# Fitting a nanobody to a PRD domain surface

A surface that mixes hydrocarbon with charge asks two things of a binder: it must shield nonpolar groups from water, and it must offer partners to any polar groups it covers. The target, a PRD domain-containing protein from *Fusobacterium*, poses this problem with partly nonpolar helices beside an acidic loop. All structures and effects on binding come from computation, and none has been tested at the bench.

Target sequence: MKELLKDVQTRLKMSDEEFDMYLPDAEHTTKILKEEKIEFLPDFKLVFYAHMISLAKRLKEDIALDCGDDCPEDEVEREAIEVSEKIIIPLAEKYKRDLNRMEIVLAAIQLQLAMEMQKEN

Starting nanobody: QVQLQESGGGLVQAGGSLRLSCAASGNLFLLISTGWYRQAPGKEREFVASIFFRGRTNYADSVKGRFTISRDNAKNTVYLQMNSLKPEDTAVYYCAVRQLGFDPRHFLKRYWGQGTQVTVSS

Here is the predicted structure of the unmutated complex.
């Protein structure tokens, strides 16, 4: 985990001071993943934590995420949405922001990928 | 970048079948899903079917039981088998993929094919 978070910090181009502000949000994310028994493969784990720390920064700065061409709502199952809500709702409350549906869906598609990879056994 | 090549469209009588193909090439690392969408004249583009990373499929209600999405990993190709076609299925069919990346501003990218026309006559 420590080496993964170092890679995340490097890819996000964050100073030590800025990254340290979001470490509690990474811990919160890890707690929920553990409770939901969700594991990511290494490449997907790095992307997910980079996304979640970027999400925390967007919440702090009150910035909306750009979905690009469209949001992947039609590809995401309710189960993955529920896990995403468990992670993101507390973060939105912490930073005193309204819940953003796009953030829920964009995290959910990555969670769904992890859940599907675990089912093959 | 990902390039998508669609094929298999055409004219068919109601009740007939067509098989669409979407061949992917280029940088396929972290490509997590492939889907089919369609747009009829004067209507918005709508979801038809998708196949996720490990093979889970989703279908629009209007095509369930008639259309089947499948994947051939050796050819990097996704298929849409369309059976029991109806005039209402007439549309341009688009293949699209989603790819994860490490750029936090563009971590989920979408690539579209050019589209292939499907026309179902009565």
């Amino acid at each position: 985990m420590k080496e993964l978070l170092k890679d995340v910090q490097t890819r996000l181009k964050m100073s030590d001071e800025e990254f340290d502000m979001y470490l509690p949000d990474a811990e919160h994310t890890t707690k929920i993943l553990k409770e939901e028994k969700i594991e990511f493969l290494p490449d997907f784990k790095l992307v997910f934590y980079a996304h979640m720390i970027s999400l925390a920064k967007r919440l702090k700065e009150d910035i909306a995420l750009d979905c690009g061409d469209d949001c992947p709502e039609d590809e995401v199952e309710r189960e993955a949405i529920e896990v995403s809500e468990k992670i993101i709702i507390p973060l939105a409350e912490k930073y005193k922001r309204d819940l953003n549906r796009m953030e829920i869906v964009l995290a959910a598609i990555q969670l769904q990928l992890a859940m599907e990879m675990q089912k093959e056994n | 970048q990902v390039q998508l090549q669609e094929s298999g469209g055409g004219l068919v009588q109601a009740g007939g079948s067509l098989r669409l193909s979407c061949a992917a090439s280029g940088n396929l690392f972290l490509l997590i899903s492939t889907g089919w969408y369609r747009q009829a004249p004067g209507k918005e583009r709508e979801f038809v079917a998708s196949i996720f990373f490990r093979g889970r499929t989703n279908y629009a209600d209007s095509v369930k039981g008639r259309f089947t999405i499948s994947r051939d990993n050796a050819k990097n190709t996704v298929y849409l088998q369309m059976n029991s076609l109806k005039p209402e299925d007439t549309a341009v069919y688009y293949c699209a993929v989603r790819q994860l990346g490490f750029d936090p501003r563009h971590f989920l990218k979408r690539y579209w094919g050019q589209g292939t026309q499907v026309t179902v006559s009565s």

Residues are numbered sequentially along each chain, without an antibody numbering scheme. Each step mutates the best design so far, called the incumbent.

## Step 1: Arg98→Gln + Leu108→His

In the binder's CDR3 loop, Arg98 forms salt bridges with target Asp70 and Glu75, and both it and Leu108 rest on target Pro72. The variant is predicted to bind less strongly than the incumbent. His108 touches target Pro72 and Leu106, but Gln98 only grazes the acidic loop. Lost charge pairing is a likely cost.

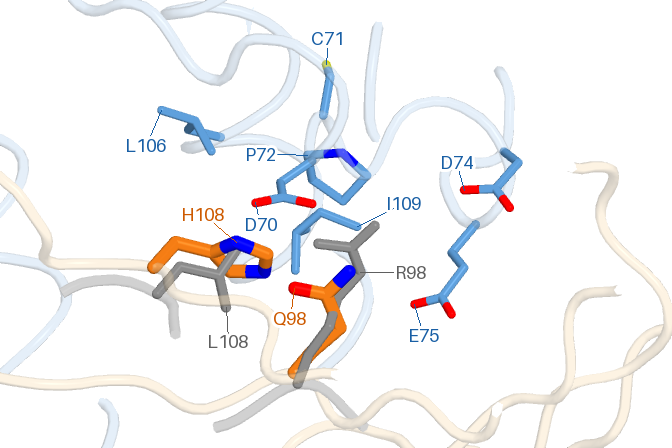
Arg98→Gln + Leu108→His near target Asp70, Pro72 and Glu75, with old side chains gray, new ones orange and target residues blue. These views use one predicted model apiece and draw its polar contacts as dashes; the description keeps to bonds found in a majority of the models.

## Step 2: Leu108→Val + Arg110→Tyr

CDR3's Leu108 lies against target Pro72, while Arg110 pairs with target Glu75. Were the binder to take on both mutations, the predicted result would be weaker binding. The variant cannot be placed reliably on the target, so no contact explains the loss.

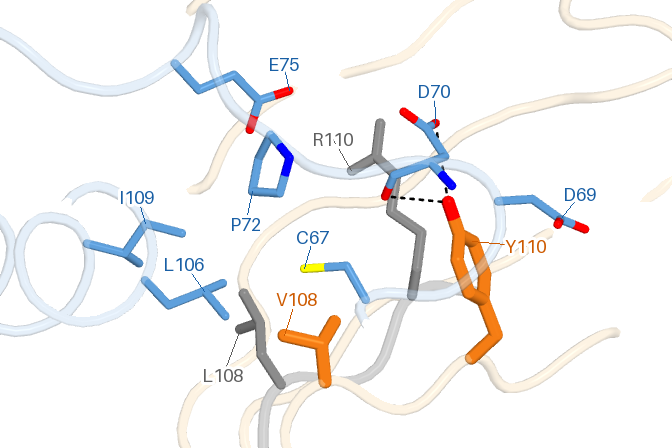
Leu108→Val + Arg110→Tyr near target Asp70, Pro72 and Glu75.

## Step 3: Arg98→Phe + Arg110→His

Both CDR3 arginines pair with target Glu75, and Arg98 also with Asp70. The binder carrying these replacements underperforms the incumbent in modelled binding. Phe98 meets target Pro72 and Leu106, and His110 hydrogen-bonds to the target's Asp70 backbone, apparently too little to repay the lost salt bridges.

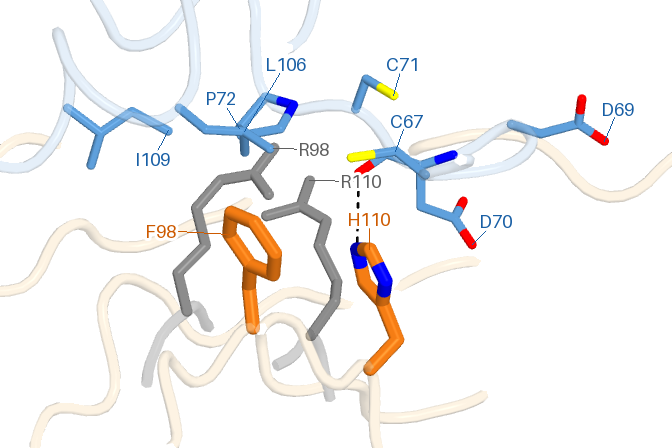
Arg98→Phe + Arg110→His near target Asp70, Pro72 and Leu106.

## Step 4: Leu30→Ala

Leu30 in CDR1 leans on target Phe44. One would expect the alanine variant to bind about as tightly as the incumbent, which stays. Ala30 still reaches Phe44, suggesting that a small nonpolar group suffices.

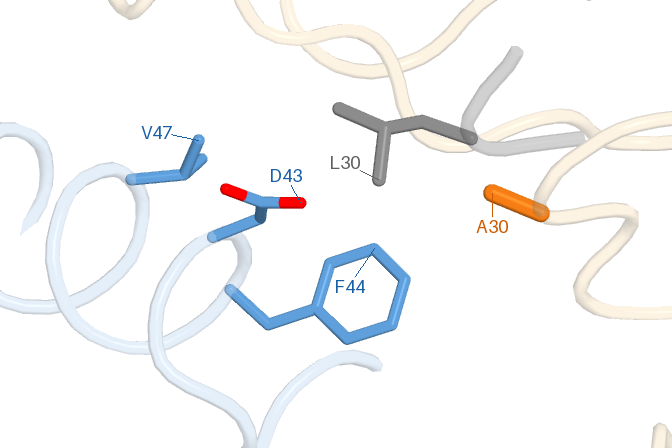
Leu30→Ala beside target Asp43, Phe44 and Val47.

## Step 5: Gly101→Ser + Pro104→Val

In CDR3, Gly101 skims target Val47, and Pro104 brushes target Leu12, Ser54 and Arg58. The variant is computed to bind about as strongly as the incumbent and is not kept. Ser101 remains marginal and Val104 settles against Leu12, evidently with little net effect.

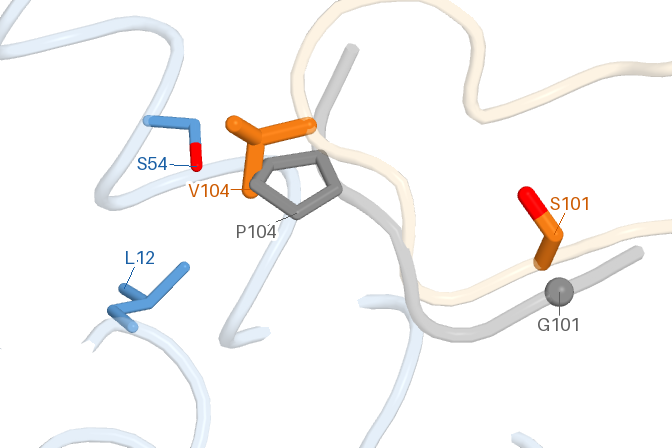
Gly101→Ser + Pro104→Val with target Leu12 and Ser54.

## Step 6: Arg54→Pro

Arg54 in CDR2 touches target Met117 and forms no salt bridge. Were proline to replace it, predicted binding would improve, so this variant becomes the incumbent. Pro54 fits against target Glu116, Met117 and Glu120, and binder Leu30 gains contact with target Asp43. The compact ring may suit this helix better than a long, flexible chain, and may also steady CDR2.

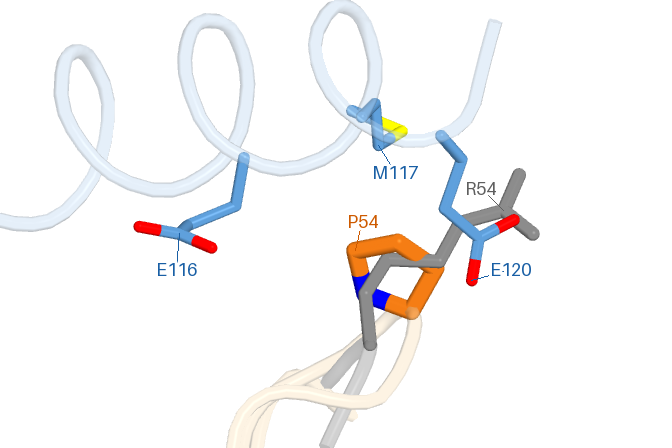
Arg54→Pro beside target Glu116, Met117 and Glu120.

## Step 7: Leu100→Gln + Phe107→Tyr

In CDR3, Leu100 sits against target Phe44, Val47 and Gln110, and Phe107 against target Ala50, His51 and Ser54. The double mutant falls far short of the incumbent in predicted binding. Gln100 hydrogen-bonds to target Gln110 and Tyr107 to target His51, but packing on Phe44, Ala50 and Ser54 disappears, as does the bond from binder Pro104's backbone to target Arg58. Polar groups must shed water to enter an interface, and the new bonds probably cannot cover both that cost and the lost packing.

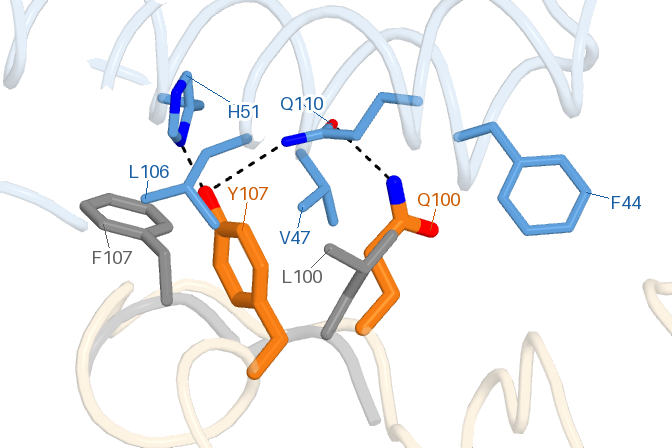
Leu100→Gln + Phe107→Tyr near target Phe44, Val47, His51 and Gln110, with the old binder overlaid on the new pose.

## Step 8: Asn58→Tyr

Asn58 in CDR2 has no persistent target contact. One would expect the tyrosine variant to bind about as tightly as the incumbent, which is retained. Tyr58 lies against target Glu75 and Glu77 and hydrogen-bonds to target Gln112 and the Glu75 backbone. Losses elsewhere, including binder Pro104's bond to target Arg58, may cancel these gains.

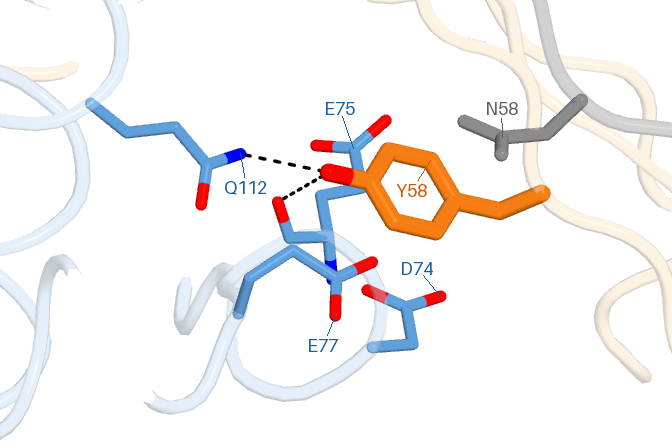
Asn58→Tyr near target Glu75, Glu77 and Gln112.

## Step 9: Phe52→Tyr + Leu108→Asn

CDR2's Phe52 covers target Ile109, Gln112 and Leu113, while CDR3's Leu108 touches target Pro72, Leu106 and Ile109. The variant is predicted to bind less strongly than the incumbent. Tyr52 merely brushes target Glu75, and Asn108 keeps only Leu106. Added polarity plausibly suits these largely nonpolar patches poorly, though neither mutation is tested alone.

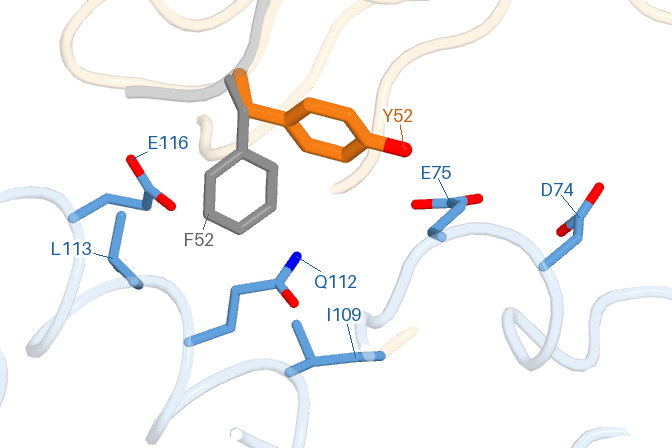
Phe52→Tyr near target Glu75, Ile109, Gln112 and Leu113.

## Step 10: Leu30→Lys

CDR1's Leu30 now contacts target Asp43, Phe44 and Val47. Were it to become lysine, the computed result would be weaker binding. Lys30 loses Val47 and makes no salt bridge with Asp43, while binder Phe107 loses some packing. Since alanine is tolerated earlier, charge beside a nonpolar patch is a likelier cause than the removal of leucine.

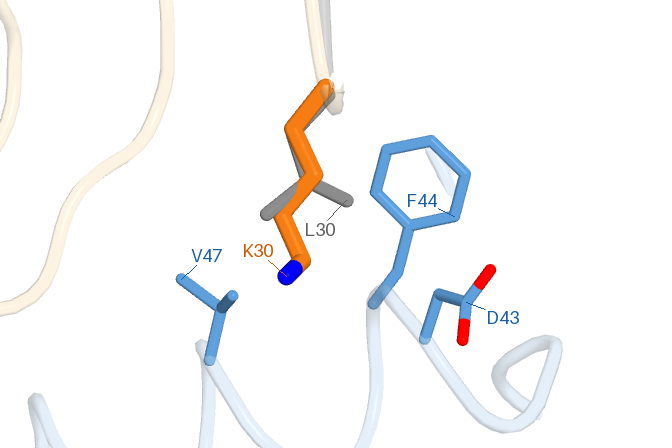
Leu30→Lys beside target Asp43, Phe44 and Val47.

## Step 11: Phe102→Ser + Phe107→Leu

CDR3's Phe102 spans target Arg11, Leu46, Val47 and Ala50, and Phe107 covers target Ala50, His51 and Ser54. The binder carrying both mutations trails the incumbent in predicted binding. Ser102 retains only Arg11, adding a hydrogen bond to it, and Leu107 only His51. The smaller side chains probably leave too much helix uncovered.

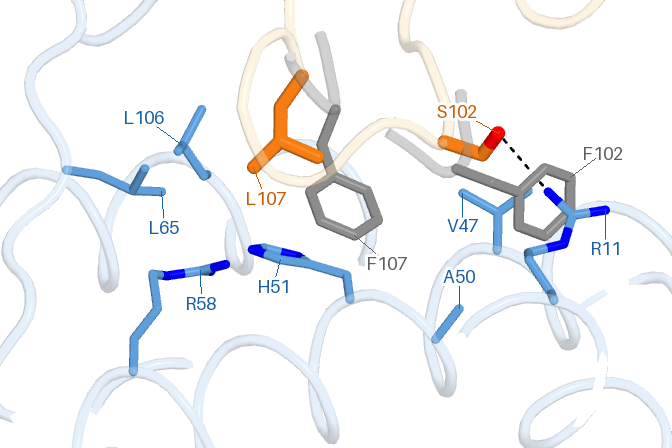
Phe102→Ser + Phe107→Leu near target Arg11, Val47, Ala50 and His51.

## Step 12: Phe52→Leu + Phe53→Leu

In CDR2, Phe52 touches target Ile109, Gln112 and Leu113, and Phe53 touches target Leu113 and Met117. One would expect the double leucine variant to bind more tightly, and it becomes the incumbent. Leu52 meets target Glu75 and Leu53 keeps Met117, but this reduced packing does not explain the gain. It may help that binder Arg56 no longer sits near the like charge of target Lys119.

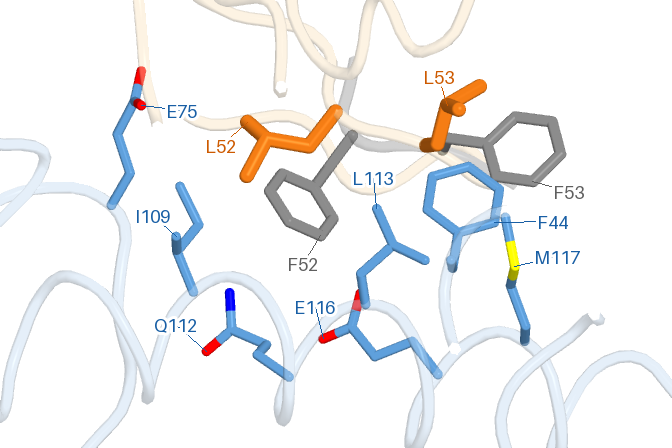
Phe52→Leu + Phe53→Leu near target Glu75, Leu113 and Met117.

## Step 13: Arg98→Asp

CDR3's Arg98 pairs with target Glu75, rests on Pro72 and hydrogen-bonds to the Asp70 backbone. The aspartate variant is predicted to bind far less strongly than the incumbent. Asp98 loses these contacts and lies near target Asp74, while CDR1 and CDR2 also lose packing. Repulsion has probably replaced attraction at the acidic loop.

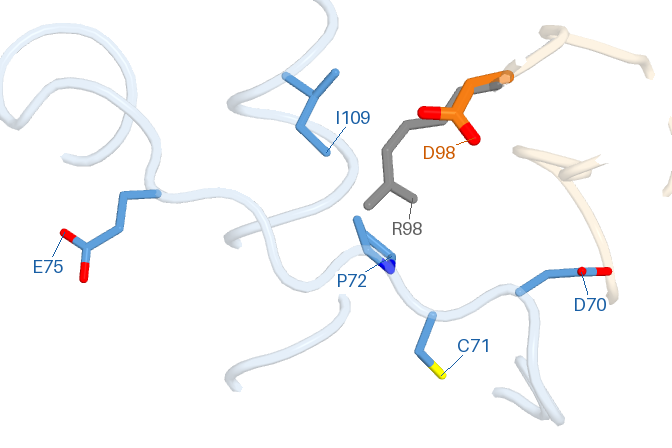
Arg98→Asp near target Asp70, Pro72 and Glu75.

## Step 14: Leu100→Tyr

CDR3's Leu100 nestles among target Phe44, Val47 and Gln110. Were tyrosine to take its place, the predicted result would be a large loss of binding. Like glutamine in step 7, Tyr100 hydrogen-bonds to target Gln110 but loses Phe44. Binder Leu30, Ile32 and Leu52 lose contacts too. The site appears to prefer a moderately sized, wholly nonpolar side chain.

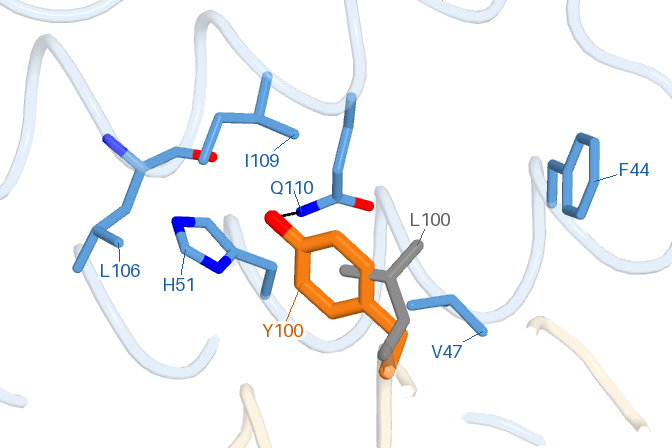
Leu100→Tyr among target Phe44, Val47 and Gln110.

## Step 15: Arg56→Lys + Arg110→Ile

CDR2's Arg56 forms salt bridges with target Glu77 and Glu116, whereas CDR3's Arg110 now simply rests on target Asp70. The binder carrying both mutations outperforms the incumbent in modelled binding and replaces it. Lys56 keeps the Glu77 bridge, and Ile110 still touches Asp70. Elsewhere, binder Ser33 gains a hydrogen bond to target Glu75, and framework Phe47 meets target Asp74. Better seating on the acidic loop may explain the gain, which cannot be assigned to either mutation alone.

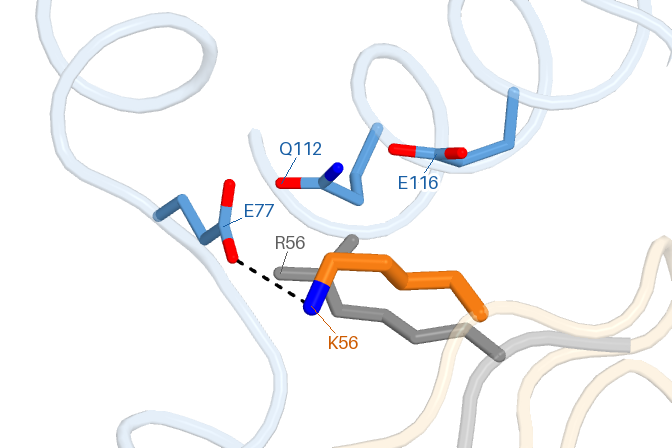
Arg56→Lys near target Glu77, Gln112 and Glu116.

## Step 16: Ser50→Thr + Leu108→Asp

CDR2's Ser50 touches target Glu75, and CDR3's Leu108 touches target Pro72 and Leu106. One would expect this variant to bind far more weakly than the incumbent. Its placement is too uncertain to reveal contacts, although a carboxylate on a nonpolar patch beside an acidic loop is a plausible liability.

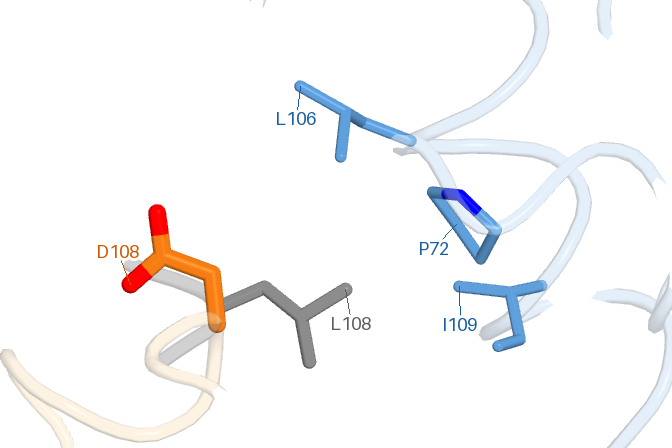
Leu108→Asp near target Pro72, Leu106 and Ile109, with the variant overlaid on the earlier design's pose.

## Step 17: Leu53→Phe + Asn58→Ser

In CDR2, Leu53 contacts target Met117, and Asn58 now touches target Glu75. The variant is computed to bind about as strongly as the incumbent, which stays. Phe53 keeps Met117, while Ser58 only skims target Asp74 and Glu75. Position 53 seems to accept either nonpolar residue.

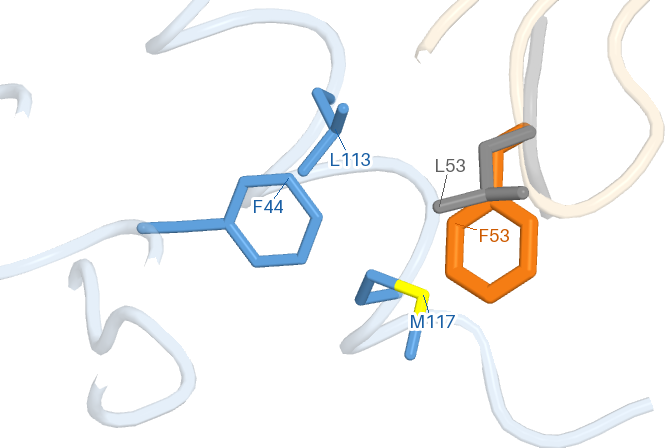
Leu53→Phe near target Phe44, Leu113 and Met117.

## Step 18: Ile32→Val + Asn58→Tyr

CDR1's Ile32 lies on target Ile109 and Leu113, and CDR2's Asn58 on target Glu75. Were the binder to take on both mutations, predicted binding would improve, so both are kept. Val32 preserves its partners, Tyr58 adds packing and a hydrogen bond with target Glu77, and binder Leu30 gains contact with target Val47. Because Asn58→Tyr alone is neutral in step 8, the benefit may come from Val32, from the pair, or from tyrosine in its altered surroundings.

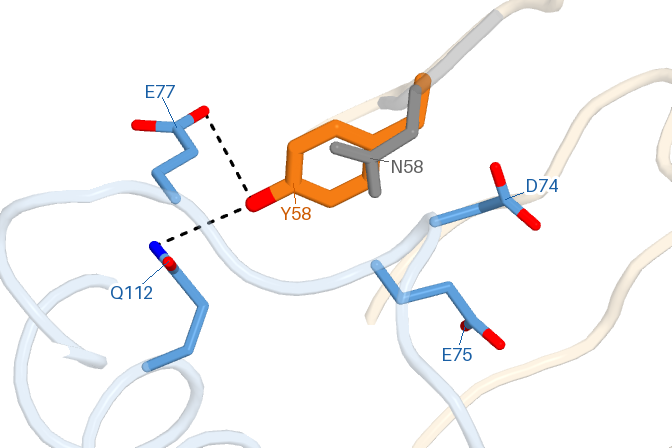
Asn58→Tyr near target Asp74, Glu75 and Glu77.

## The resulting design and the target's preferences

The step 18 variant is the best overall, carrying Ile32→Val + Phe52→Leu + Phe53→Leu + Arg54→Pro + Arg56→Lys + Asn58→Tyr + Arg110→Ile. It is predicted to bind far better than the starting nanobody, and its interface is modelled with confidence.

Final sequence: QVQLQESGGGLVQAGGSLRLSCAASGNLFLLVSTGWYRQAPGKEREFVASILLPGKTYYADSVKGRFTISRDNAKNTVYLQMNSLKPEDTAVYYCAVRQLGFDPRHFLKIYWGQGTQVTVSS

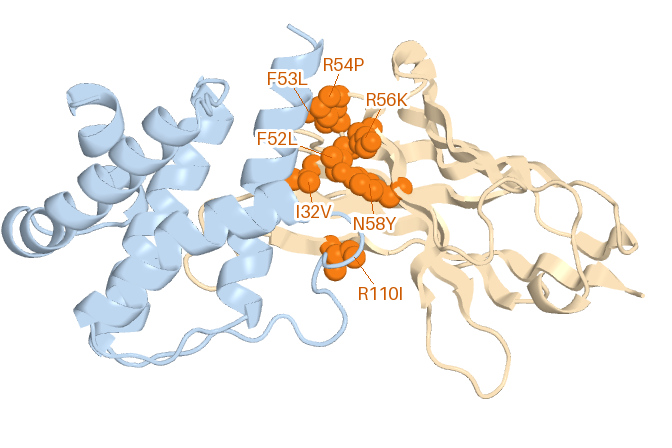
The final complex, with the target pale blue, the binder pale orange and side chains that differ from the start as orange spheres.

The predictions favor a nonpolar CDR3 face: Leu100 against target Phe44 and Val47, Phe102 and Phe107 along the same helix, and Leu108 against target Pro72 and Leu106. Of these, only position 100 is tested alone. At the acidic loop they favor positive charge and hydrogen-bond donors, with binder Arg98, Ser33 and Ser50 engaging target Glu75, and binder Lys56 and Tyr58 engaging target Glu77.

Along the target helix bearing Leu113 and Met117, they favor proline at binder position 54, accompanied by nonpolar residues at 32 and 53. They disfavor lysine at binder position 30, negative charge at 98 and probably 108, and new hydrogen bonds bought at the expense of CDR3's nonpolar packing.